User: Which surface of the DUF6782 domain-containing protein from Archaea does this nanobody cover?

Target: MNSKERLKLSWKITNHINKKFCKNRLIIDKILFFNSIRKSKGCGVVHGFYDSNSKMIGIKNDISLIEQIETLCHELTHAYQHQIEKNNKLVHNKVGNKIFSKFMKSTEDILKISLSR

Starting nanobody: QVQLQESGGGLVQAGGSLRLSCAASGTDFSLFRMGWYRQAPGKEREFVATITYLGATKYADSVKGRFTISRDNAKNTVYLQMNSLKPEDTAVYYCAVRLWRSGGGVNSMDYWGQGTQVTVSS

Co-folded model of the target and the binder:
Amino acid sequence: MNSKERLKLSWKITNHINKKFCKNRLIIDKILFFNSIRKSKGCGVVHGFYDSNSKMIGIKNDISLIEQIETLCHELTHAYQHQIEKNNKLVHNKVGNKIFSKFMKSTEDILKISLSR
Amino acid sequence: QVQLQESGGGLVQAGGSLRLSCAASGTDFSLFRMGWYRQAPGKEREFVATITYLGATKYADSVKGRFTISRDNAKNTVYLQMNSLKPEDTAVYYCAVRLWRSGGGVNSMDYWGQGTQVTVSS
Repeated sequence: MNSKERLKLSWKITNHINKKFCKNRLIIDKILFFNSIRKSKGCGVVHGFYDSNSKMIGIKNDISLIEQIETLCHELTHAYQHQIEKNNKLVHNKVGNKIFSKFMKSTEDILKISLSR
Repeated sequence: QVQLQESGGGLVQAGGSLRLSCAASGTDFSLFRMGWYRQAPGKEREFVATITYLGATKYADSVKGRFTISRDNAKNTVYLQMNSLKPEDTAVYYCAVRLWRSGGGVNSMDYWGQGTQVTVSS
């Protein structure tokens, strides 16, 4: 899958999640893929980020497509916490797990359709 | 609250195969990362393999090409197909799962199973 197709798929997933779970109230200004993301916080590997000020999502470019899509769902969950739940602290809790799970299940369905063509 | 039950361990000759299974229960949300770890007598527990909800896999170098991890999301079950087994694969094998968290090396598991013994005789 080339970079244009990857970006198109990323927006398809984002728009679907926004419509299905966010009443189209989620604002994502950009989705960008970077070769270098320097956000190590003790875990060693950082695959992406959501920036609450700019409302952009960055995803590491040199990981598998599946990992990039999982990272997208991860950062969309943070965007939901920030914009829908109105929480400036982006935390990993039981409510966040339920939201992430819904995003992942819905994304699995999209991938079956998009990759089967 | 998440319960993990391993099965499929046992005694096998070197060169043989085993298939481990781990069923997760006690939760209604998706388990993001599921994996297998092992601990031989007198050694620290070591990473074997993990798989994410959408199918991204990682393996320890010592098992690459011999072990295959897979999962069935509808059953909340993870599997480890172990081929070309060696005596040094002898260990208690633990199933582990991770919920959604920031960052995520292979060592950040939230729930652990009781373990199943795998013994590989020469």

Advisor: It covers a mostly helical face. CDR1 and CDR2 gather around target Glu70, Phe100, Met104 and Glu108, while CDR3 lies against target His74, His92 and Asn97. Numbering is sequential along each chain. All structures and effects on binding here are computed by a prediction model, not measured.

User: What happens with the binder mutations Leu54 to Phe and Arg101 to Pro?

Advisor: Leu54 rests against target Glu70, Met104, Glu108 and Leu111, and Arg101 against target His92. This mutant is expected to be a weaker binder than the start, which remains the running best. Phe54 adds target Ile69 and Thr107, and Pro101 shifts to target His74 and Phe100, but binder Trp100 loses its hydrogen bond to that histidine. Proline may distort CDR3.

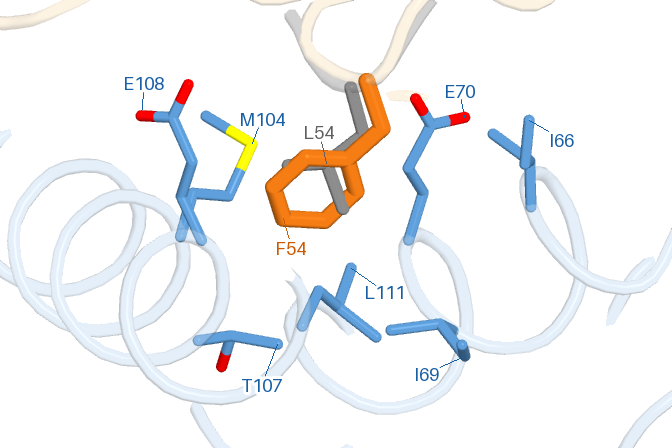
Leu54 to Phe, with the old side chain gray, the new one orange, and target residues including Glu70, Met104 and Leu111 blue. These views use one predicted model apiece and draw its polar contacts as dashes; the text goes by what most predictions agree on, which may be fewer bonds.

User: What about Leu54 to Tyr, Leu99 to Ser and Ser102 to Tyr?

Advisor: Leu54 lies by target Met104, Leu99 touches target Asn97, and the Ser102 backbone hydrogen-bonds to target His92. These mutations are predicted to destabilize the complex severely. No reliable pose emerges, though tyrosine's hydroxyl may suit the partly greasy site around position 54 poorly.

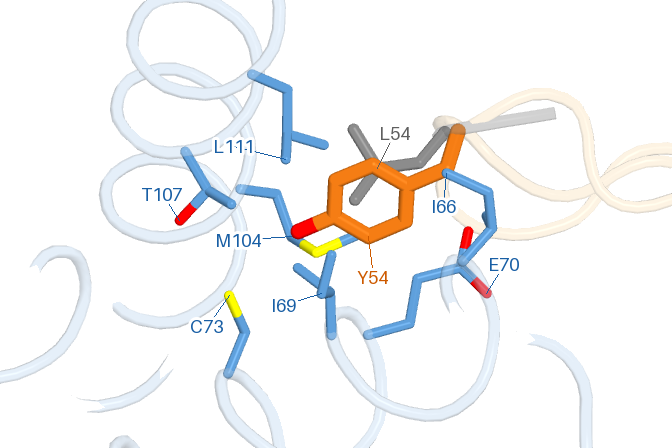
Leu54 to Tyr, overlaid on the earlier pose, near target Ile69, Met104 and Leu111.

User: And Thr52 to Gln with Tyr53 to Gly?

Advisor: In CDR2, Thr52 hydrogen-bonds to target Glu70, while Tyr53 covers target Met104 and Lys105 and bonds to target Glu108. A much weaker binder is expected. Its placement is uncertain, but glycine plausibly leaves bare the surface that the ring covers.

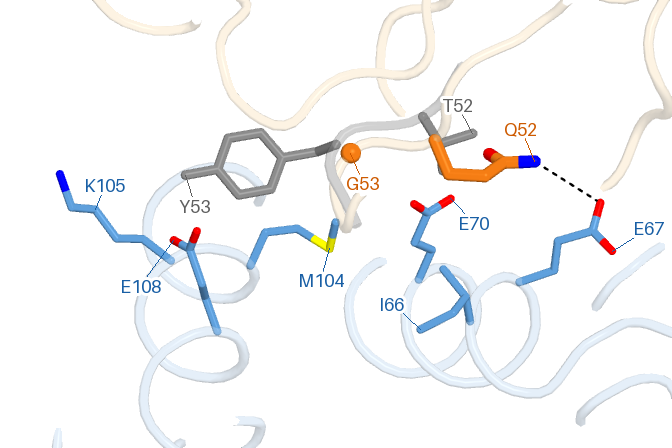
Tyr53 to Gly and Thr52 to Gln, with target Glu70, Met104 and Glu108.

User: How do Phe29 to Ile, Tyr53 to His and Leu54 to Phe fare?

Advisor: Phe29 in CDR1 touches target Asn97 and Lys98, and the other two share target Met104 and Glu108. The set is predicted to destabilize the complex greatly. There is no dependable structure, so contacts cannot explain the drop.

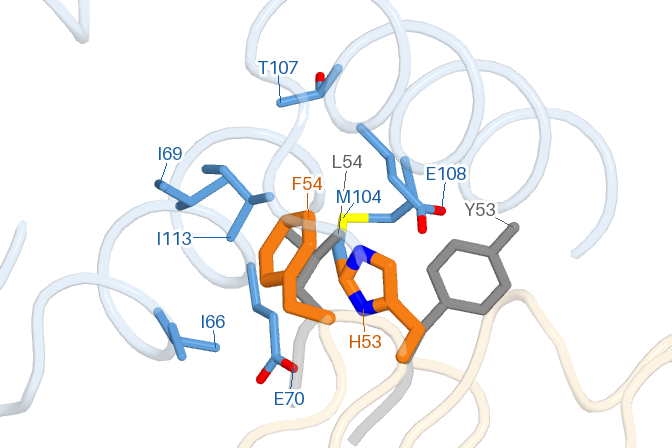
Leu54 to Phe and Tyr53 to His, beside target Glu70, Met104 and Glu108.

User: What of Phe32 to Arg, Leu54 to Phe and Leu99 to Phe?

Advisor: Phe32 sits against target Glu70, Phe100 and Met104, Leu54 against target Leu111, and Leu99 against target Asn97. The mutant is expected to be a weaker binder. Arg32 hydrogen-bonds to target Thr71 and His74 but leaves target Glu70 and Met104. Phe99 finds no steady partner, and binder Tyr53 loses target Lys105 and Glu108. The new polar bonds apparently do not repay the lost packing.

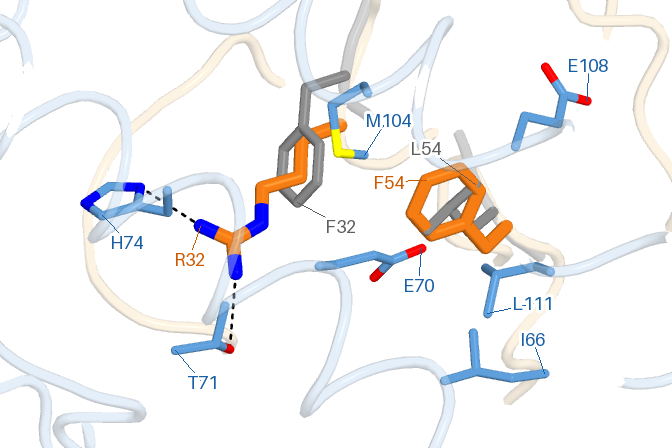
Leu54 to Phe and Phe32 to Arg, among target Glu70, Thr71, His74 and Met104.

User: Take Ser30 to Glu, Leu54 to Asp and Gly105 to Ile.

Advisor: The Ser30 backbone bonds to target Ser101, Leu54 contacts target Glu70 and Glu108, and Gly105 has no steady partner. Severe destabilization of the complex is predicted. The pose is unresolved, but an aspartate near those glutamates would probably be repelled.

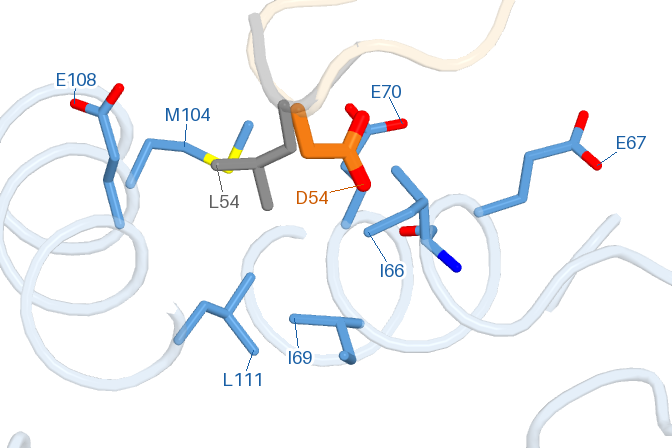
Leu54 to Asp, overlaid on the earlier pose, near target Glu70, Met104 and Glu108.

User: What about Ser30 to Trp, Trp100 to Leu and Ser102 to Thr?

Advisor: The serine backbones bond to target Ser101 and His92, respectively. Trp100 nestles among target His74, Thr77, His78, His92, Gly96, Asn97 and Phe100. This is expected to be a far weaker binder. No trustworthy pose results; leucine probably cannot fill the indole's space, though the other mutations may contribute.

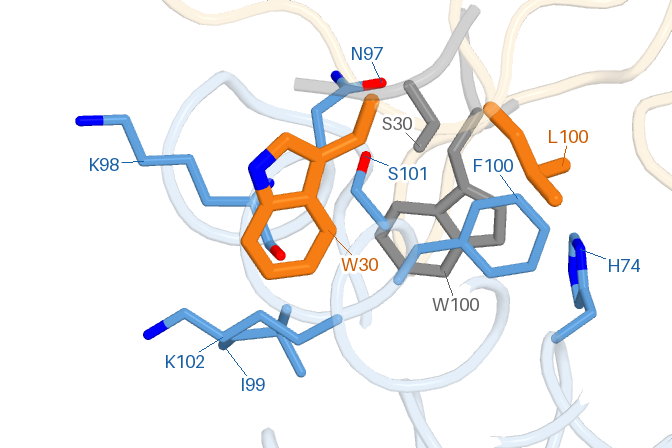
Ser30 to Trp and Trp100 to Leu, overlaid on the earlier pose, with target His74, Phe100 and Ser101.

User: And Arg98 to Ala with Gly103 to Tyr?

Advisor: In CDR3, Arg98 has no steady target contact, and Gly103 only grazes target Val45. The pair is predicted to stabilize the complex, making this mutant the running best. Tyr103 meets target Val46 and His74 and hydrogen-bonds to target Glu75, although binder Trp100 and Ser102 lose hydrogen bonds. The ring likely supplies a new anchor, but its effect is not separated from that of Ala98.

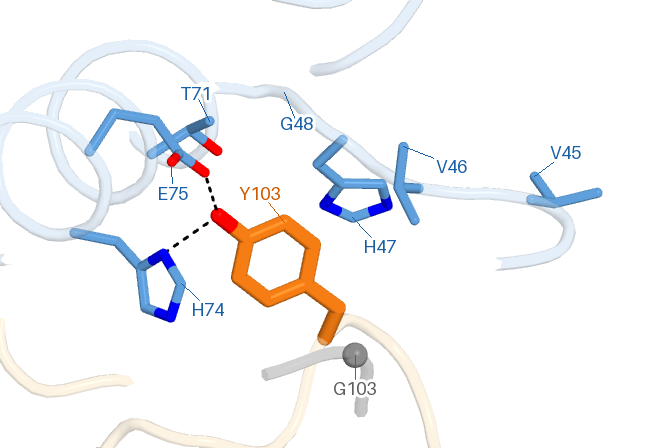
Gly103 to Tyr, with target Val46, His74 and Glu75.

User: How about Tyr53 to Arg, Leu54 to Met and Gly104 to Gln?

Advisor: Tyr53 and Leu54 cover target Met104 and Glu108, while Gly104 brushes target His47. The mutant is expected to be a much weaker binder than the running best. Its geometry is uncertain, but flexible side chains may replace the CDR2 packing poorly.

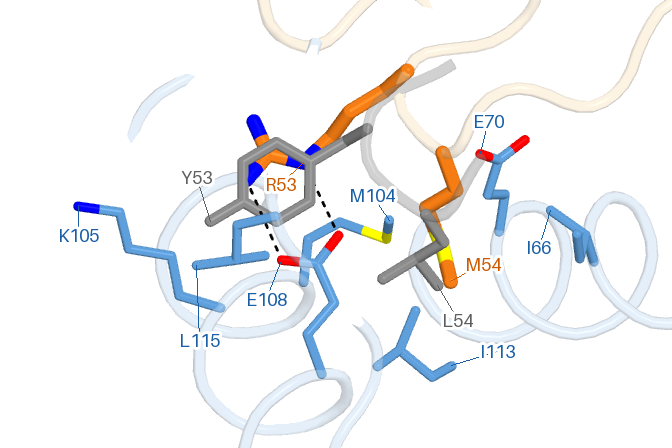
Leu54 to Met and Tyr53 to Arg, near target Met104, Lys105 and Glu108.

User: What do Phe29 to Gly, Leu99 to Asp and Arg101 to Ser do?

Advisor: Phe29 touches target Asn97 and Lys98, Leu99 the same asparagine, and Arg101 target His92. A stronger binder is expected, and all three mutations join the running best. Gly29 makes only glancing contact, while Asp99 and binder Ser101 keep their predecessors' partners. Binder Trp100 gains a hydrogen bond to the target Asn93 backbone and recovers its own backbone bond to target Asn97. Trimming nearby bulk may let it settle better.

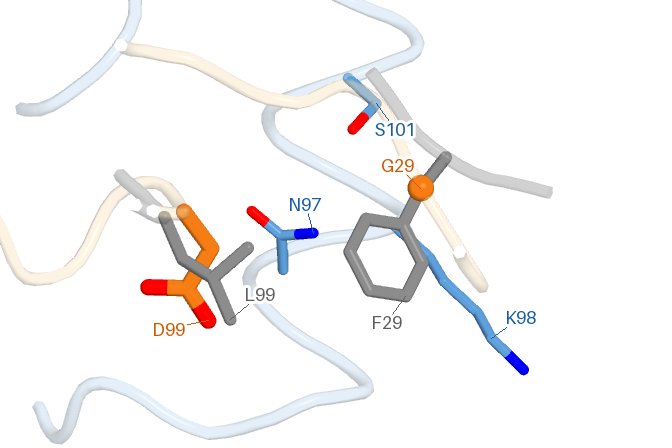
Phe29 to Gly and Leu99 to Asp, with target Asn97, Lys98 and Ser101.

User: And Leu31 to Phe with Phe32 to Tyr?

Advisor: Leu31 has no steady partner, and Phe32 lies on target Glu70, Phe100 and Met104. These mutations are predicted to stabilize the complex, and both are carried forward. Tyr32 keeps that packing and adds a hydrogen bond to target Glu70, binder Leu54 picks up target Ile69, and Phe31 makes no lasting contact. A hydroxyl meeting a carboxylate is the likeliest explanation.

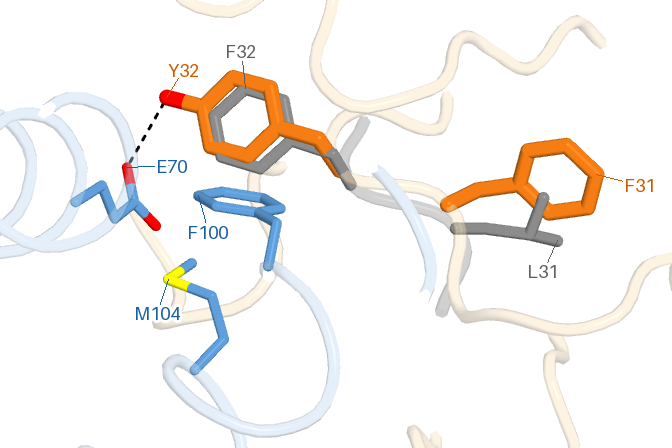
Phe32 to Tyr and Leu31 to Phe, with target Glu70, Phe100 and Met104.

User: What of Thr52 to Tyr and Asp99 to His?

Advisor: Thr52 bonds to target Glu70, and Asp99 touches target Asn97. This is expected to be a far weaker binder. It cannot be placed reliably; a large ring at position 52 may crowd the glutamate.

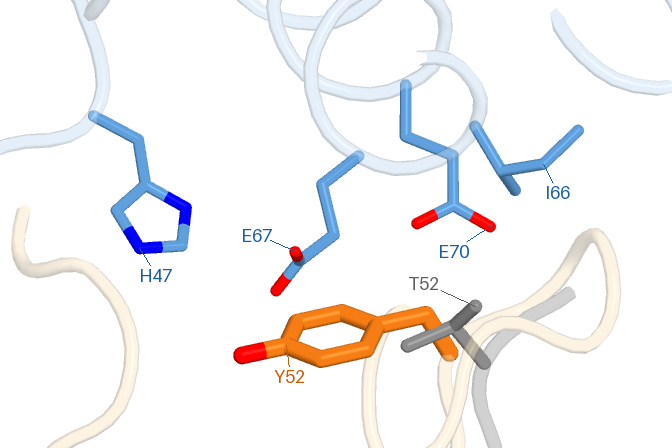
Thr52 to Tyr, near target Ile66, Glu67 and Glu70.

User: Take Tyr32 to Phe and binder Ser101 to Pro.

Advisor: Tyr32 hydrogen-bonds to target Glu70, and the serine rests on target His92. The pair is predicted to destabilize the complex. Phe32 keeps the packing without the bond. Pro101 moves to target His74 and Phe100, and binder Trp100 loses target His78 and Asn93. Both the missing hydroxyl and a stiffer loop could matter.

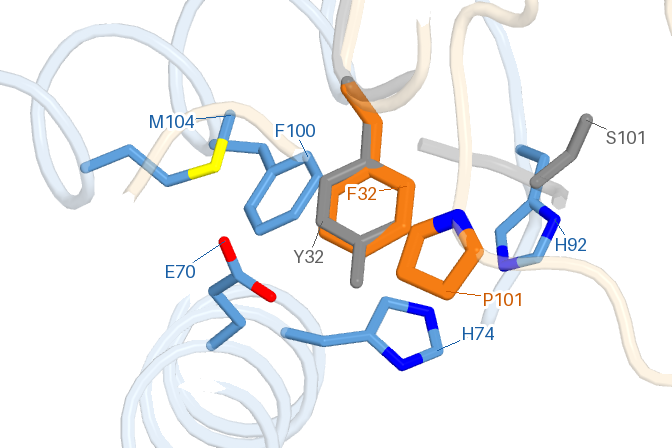
Tyr32 to Phe and Ser101 to Pro, with target Glu70, His74, His92 and Phe100.

User: How do Leu54 to Gln and binder Ser101 to Phe fare?

Advisor: Leu54 now contacts target Ile69, Glu70, Met104 and Glu108, and the serine touches target His92. A much weaker binder is expected. With no convincing pose, a polar amide on a greasy patch and crowding in CDR3 are only possibilities.

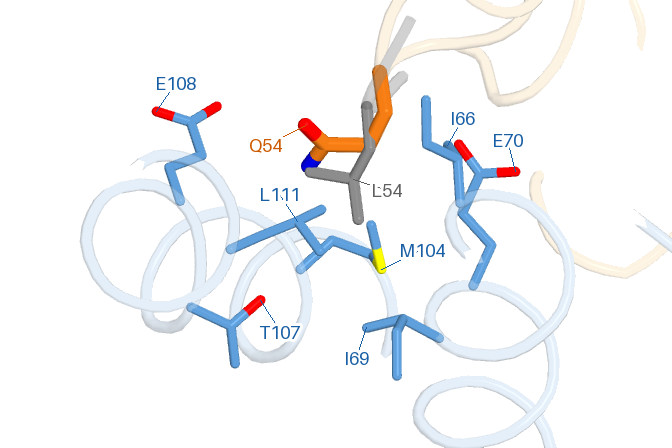
Leu54 to Gln, among target Ile69, Glu70 and Met104.

User: And Tyr32 to Leu with Tyr103 to Ser?

Advisor: Tyr32 spans target Glu70, Phe100 and Met104. Tyr103 now lies against target His47, Thr71 and His74, bonding to target Glu75 and the target Gly48 backbone. The mutations are predicted to destabilize the complex sharply. Leu32 loses target Met104 and the bond to target Glu70, while Ser103 merely skims target Cys43 through Val45. Neither replacement seems able to combine packing with hydrogen bonding as tyrosine does.

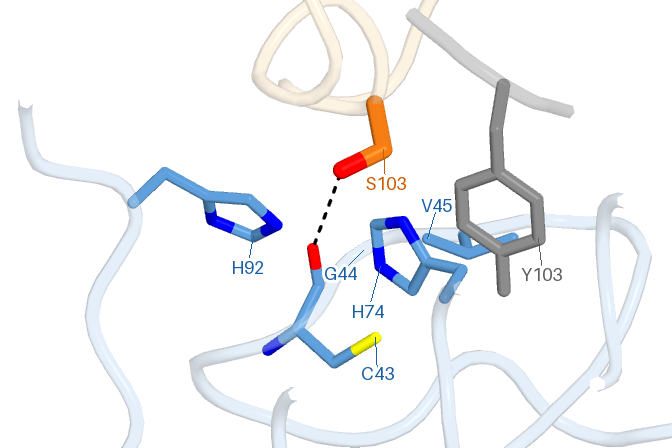
Tyr103 to Ser, with the old binder overlaid on the new pose, near target Cys43, Gly44 and Val45.

User: What about Leu54 to Gln with Tyr103 to His?

Advisor: Leu54 touches target Ile69 and Met104, and Tyr103 links target Gly48 and Glu75. The mutant is expected to be a far weaker binder. Gln54 bonds to target Thr107 and the target Met104 backbone but leaves target Ile69. His103 keeps target His47 and His74 without tyrosine's hydrogen bonds. Histidine may be too short, and glutamine's bonds may not repay burying its amide.

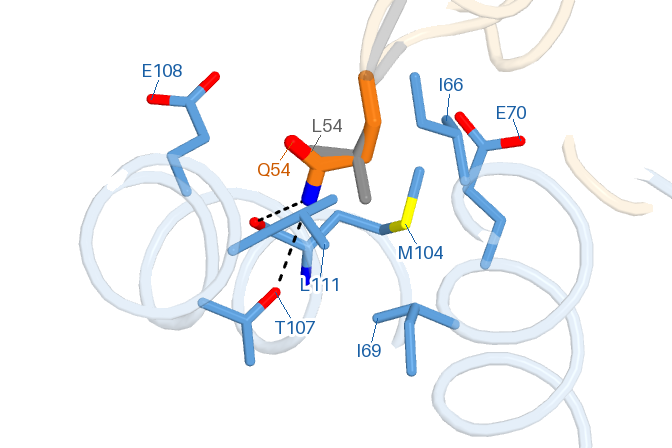
Leu54 to Gln, with target Met104, Thr107 and Leu111.

User: What do Leu54 to Phe, Lys58 to Arg and Gly104 to Leu do?

Advisor: Leu54 sits by target Ile69 and Met104, Lys58 grazes target Glu67, and Gly104 brushes target Val45 and His47. Together the mutations are predicted to destabilize the complex. Phe54 adds target Thr107 and Leu111, but Arg58 and Leu104 hold nothing steadily. Binder Thr52 and Ala56 lose packing against target Glu70 and Ile66, respectively, suggesting that the ring displaces its neighbours.

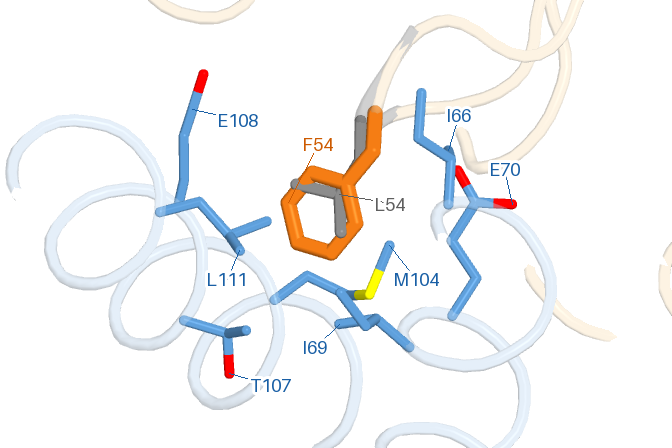
Leu54 to Phe, among target Ile66, Glu70, Thr107 and Leu111.

User: How about Thr52 to Ser, Asp99 to Ser and Gly104 to Arg?

Advisor: Thr52 both presses on and bonds to target Glu70, Asp99 meets target Asn97, and Gly104 skims target Val45 and His47. A weaker binder is expected. Ser52 keeps only the hydrogen bond, Ser99 scarcely reaches the asparagine, and Arg104 just grazes target Cys43 and Val45. Small packing losses probably add up.

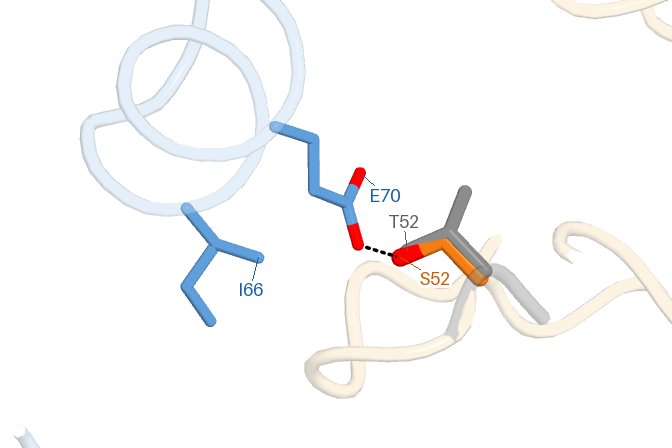
Thr52 to Ser, with target Ile66 and Glu70.

User: And Thr52 to Ile, Tyr53 to Ser and binder Ser101 to Pro?

Advisor: Thr52 bonds to target Glu70, Tyr53 covers target Met104, Lys105 and Glu108, and binder Ser101 touches target His92. The set is predicted to destabilize the complex greatly. The pose is unreliable, but losing threonine's hydroxyl and tyrosine's ring plausibly loosens CDR2.

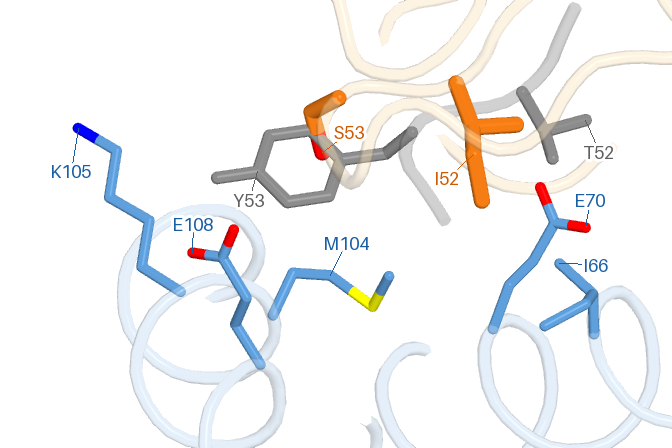
Tyr53 to Ser and Thr52 to Ile, near target Glu70, Met104 and Lys105.

User: Which design is best overall, and what does this target want?

Advisor: The best carries Phe29 to Gly, Leu31 to Phe, Phe32 to Tyr, Arg98 to Ala, Leu99 to Asp, Arg101 to Ser and Gly103 to Tyr. It is expected to be a much stronger binder than the start, with a confidently modelled interface.

Its sequence: QVQLQESGGGLVQAGGSLRLSCAASGTDGSFYRMGWYRQAPGKEREFVATITYLGATKYADSVKGRFTISRDNAKNTVYLQMNSLKPEDTAVYYCAVADWSSYGGVNSMDYWGQGTQVTVSS

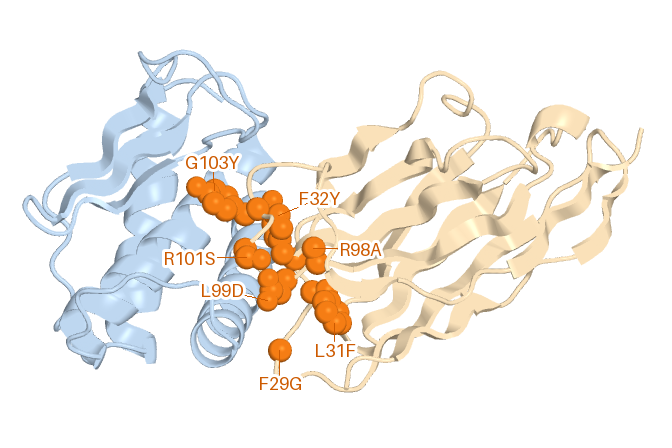
The whole final complex, with the target pale blue, the binder pale orange and side chains that differ from the start as orange spheres.

The predictions favor surrounding target Glu70 with hydrogen bonds from binder Tyr32, Thr52 and the Leu54 backbone. They also favor an aromatic ring at binder position 53 and leucine at 54 to cover target Met104. In CDR3 they favor Trp100 among the target's histidines, flanked by the compact, polar Asp99 and Ser101, with Tyr103 reaching target Gly48 and Glu75.

They disfavor replacing binder Leu54 with aromatic, polar or charged side chains or methionine, changing Thr52, putting proline at 101, and shrinking the aromatics at 32, 53, 100 or 103. Because every mutant combines mutations, these preferences are inferred from the overall pattern and not from isolated effects.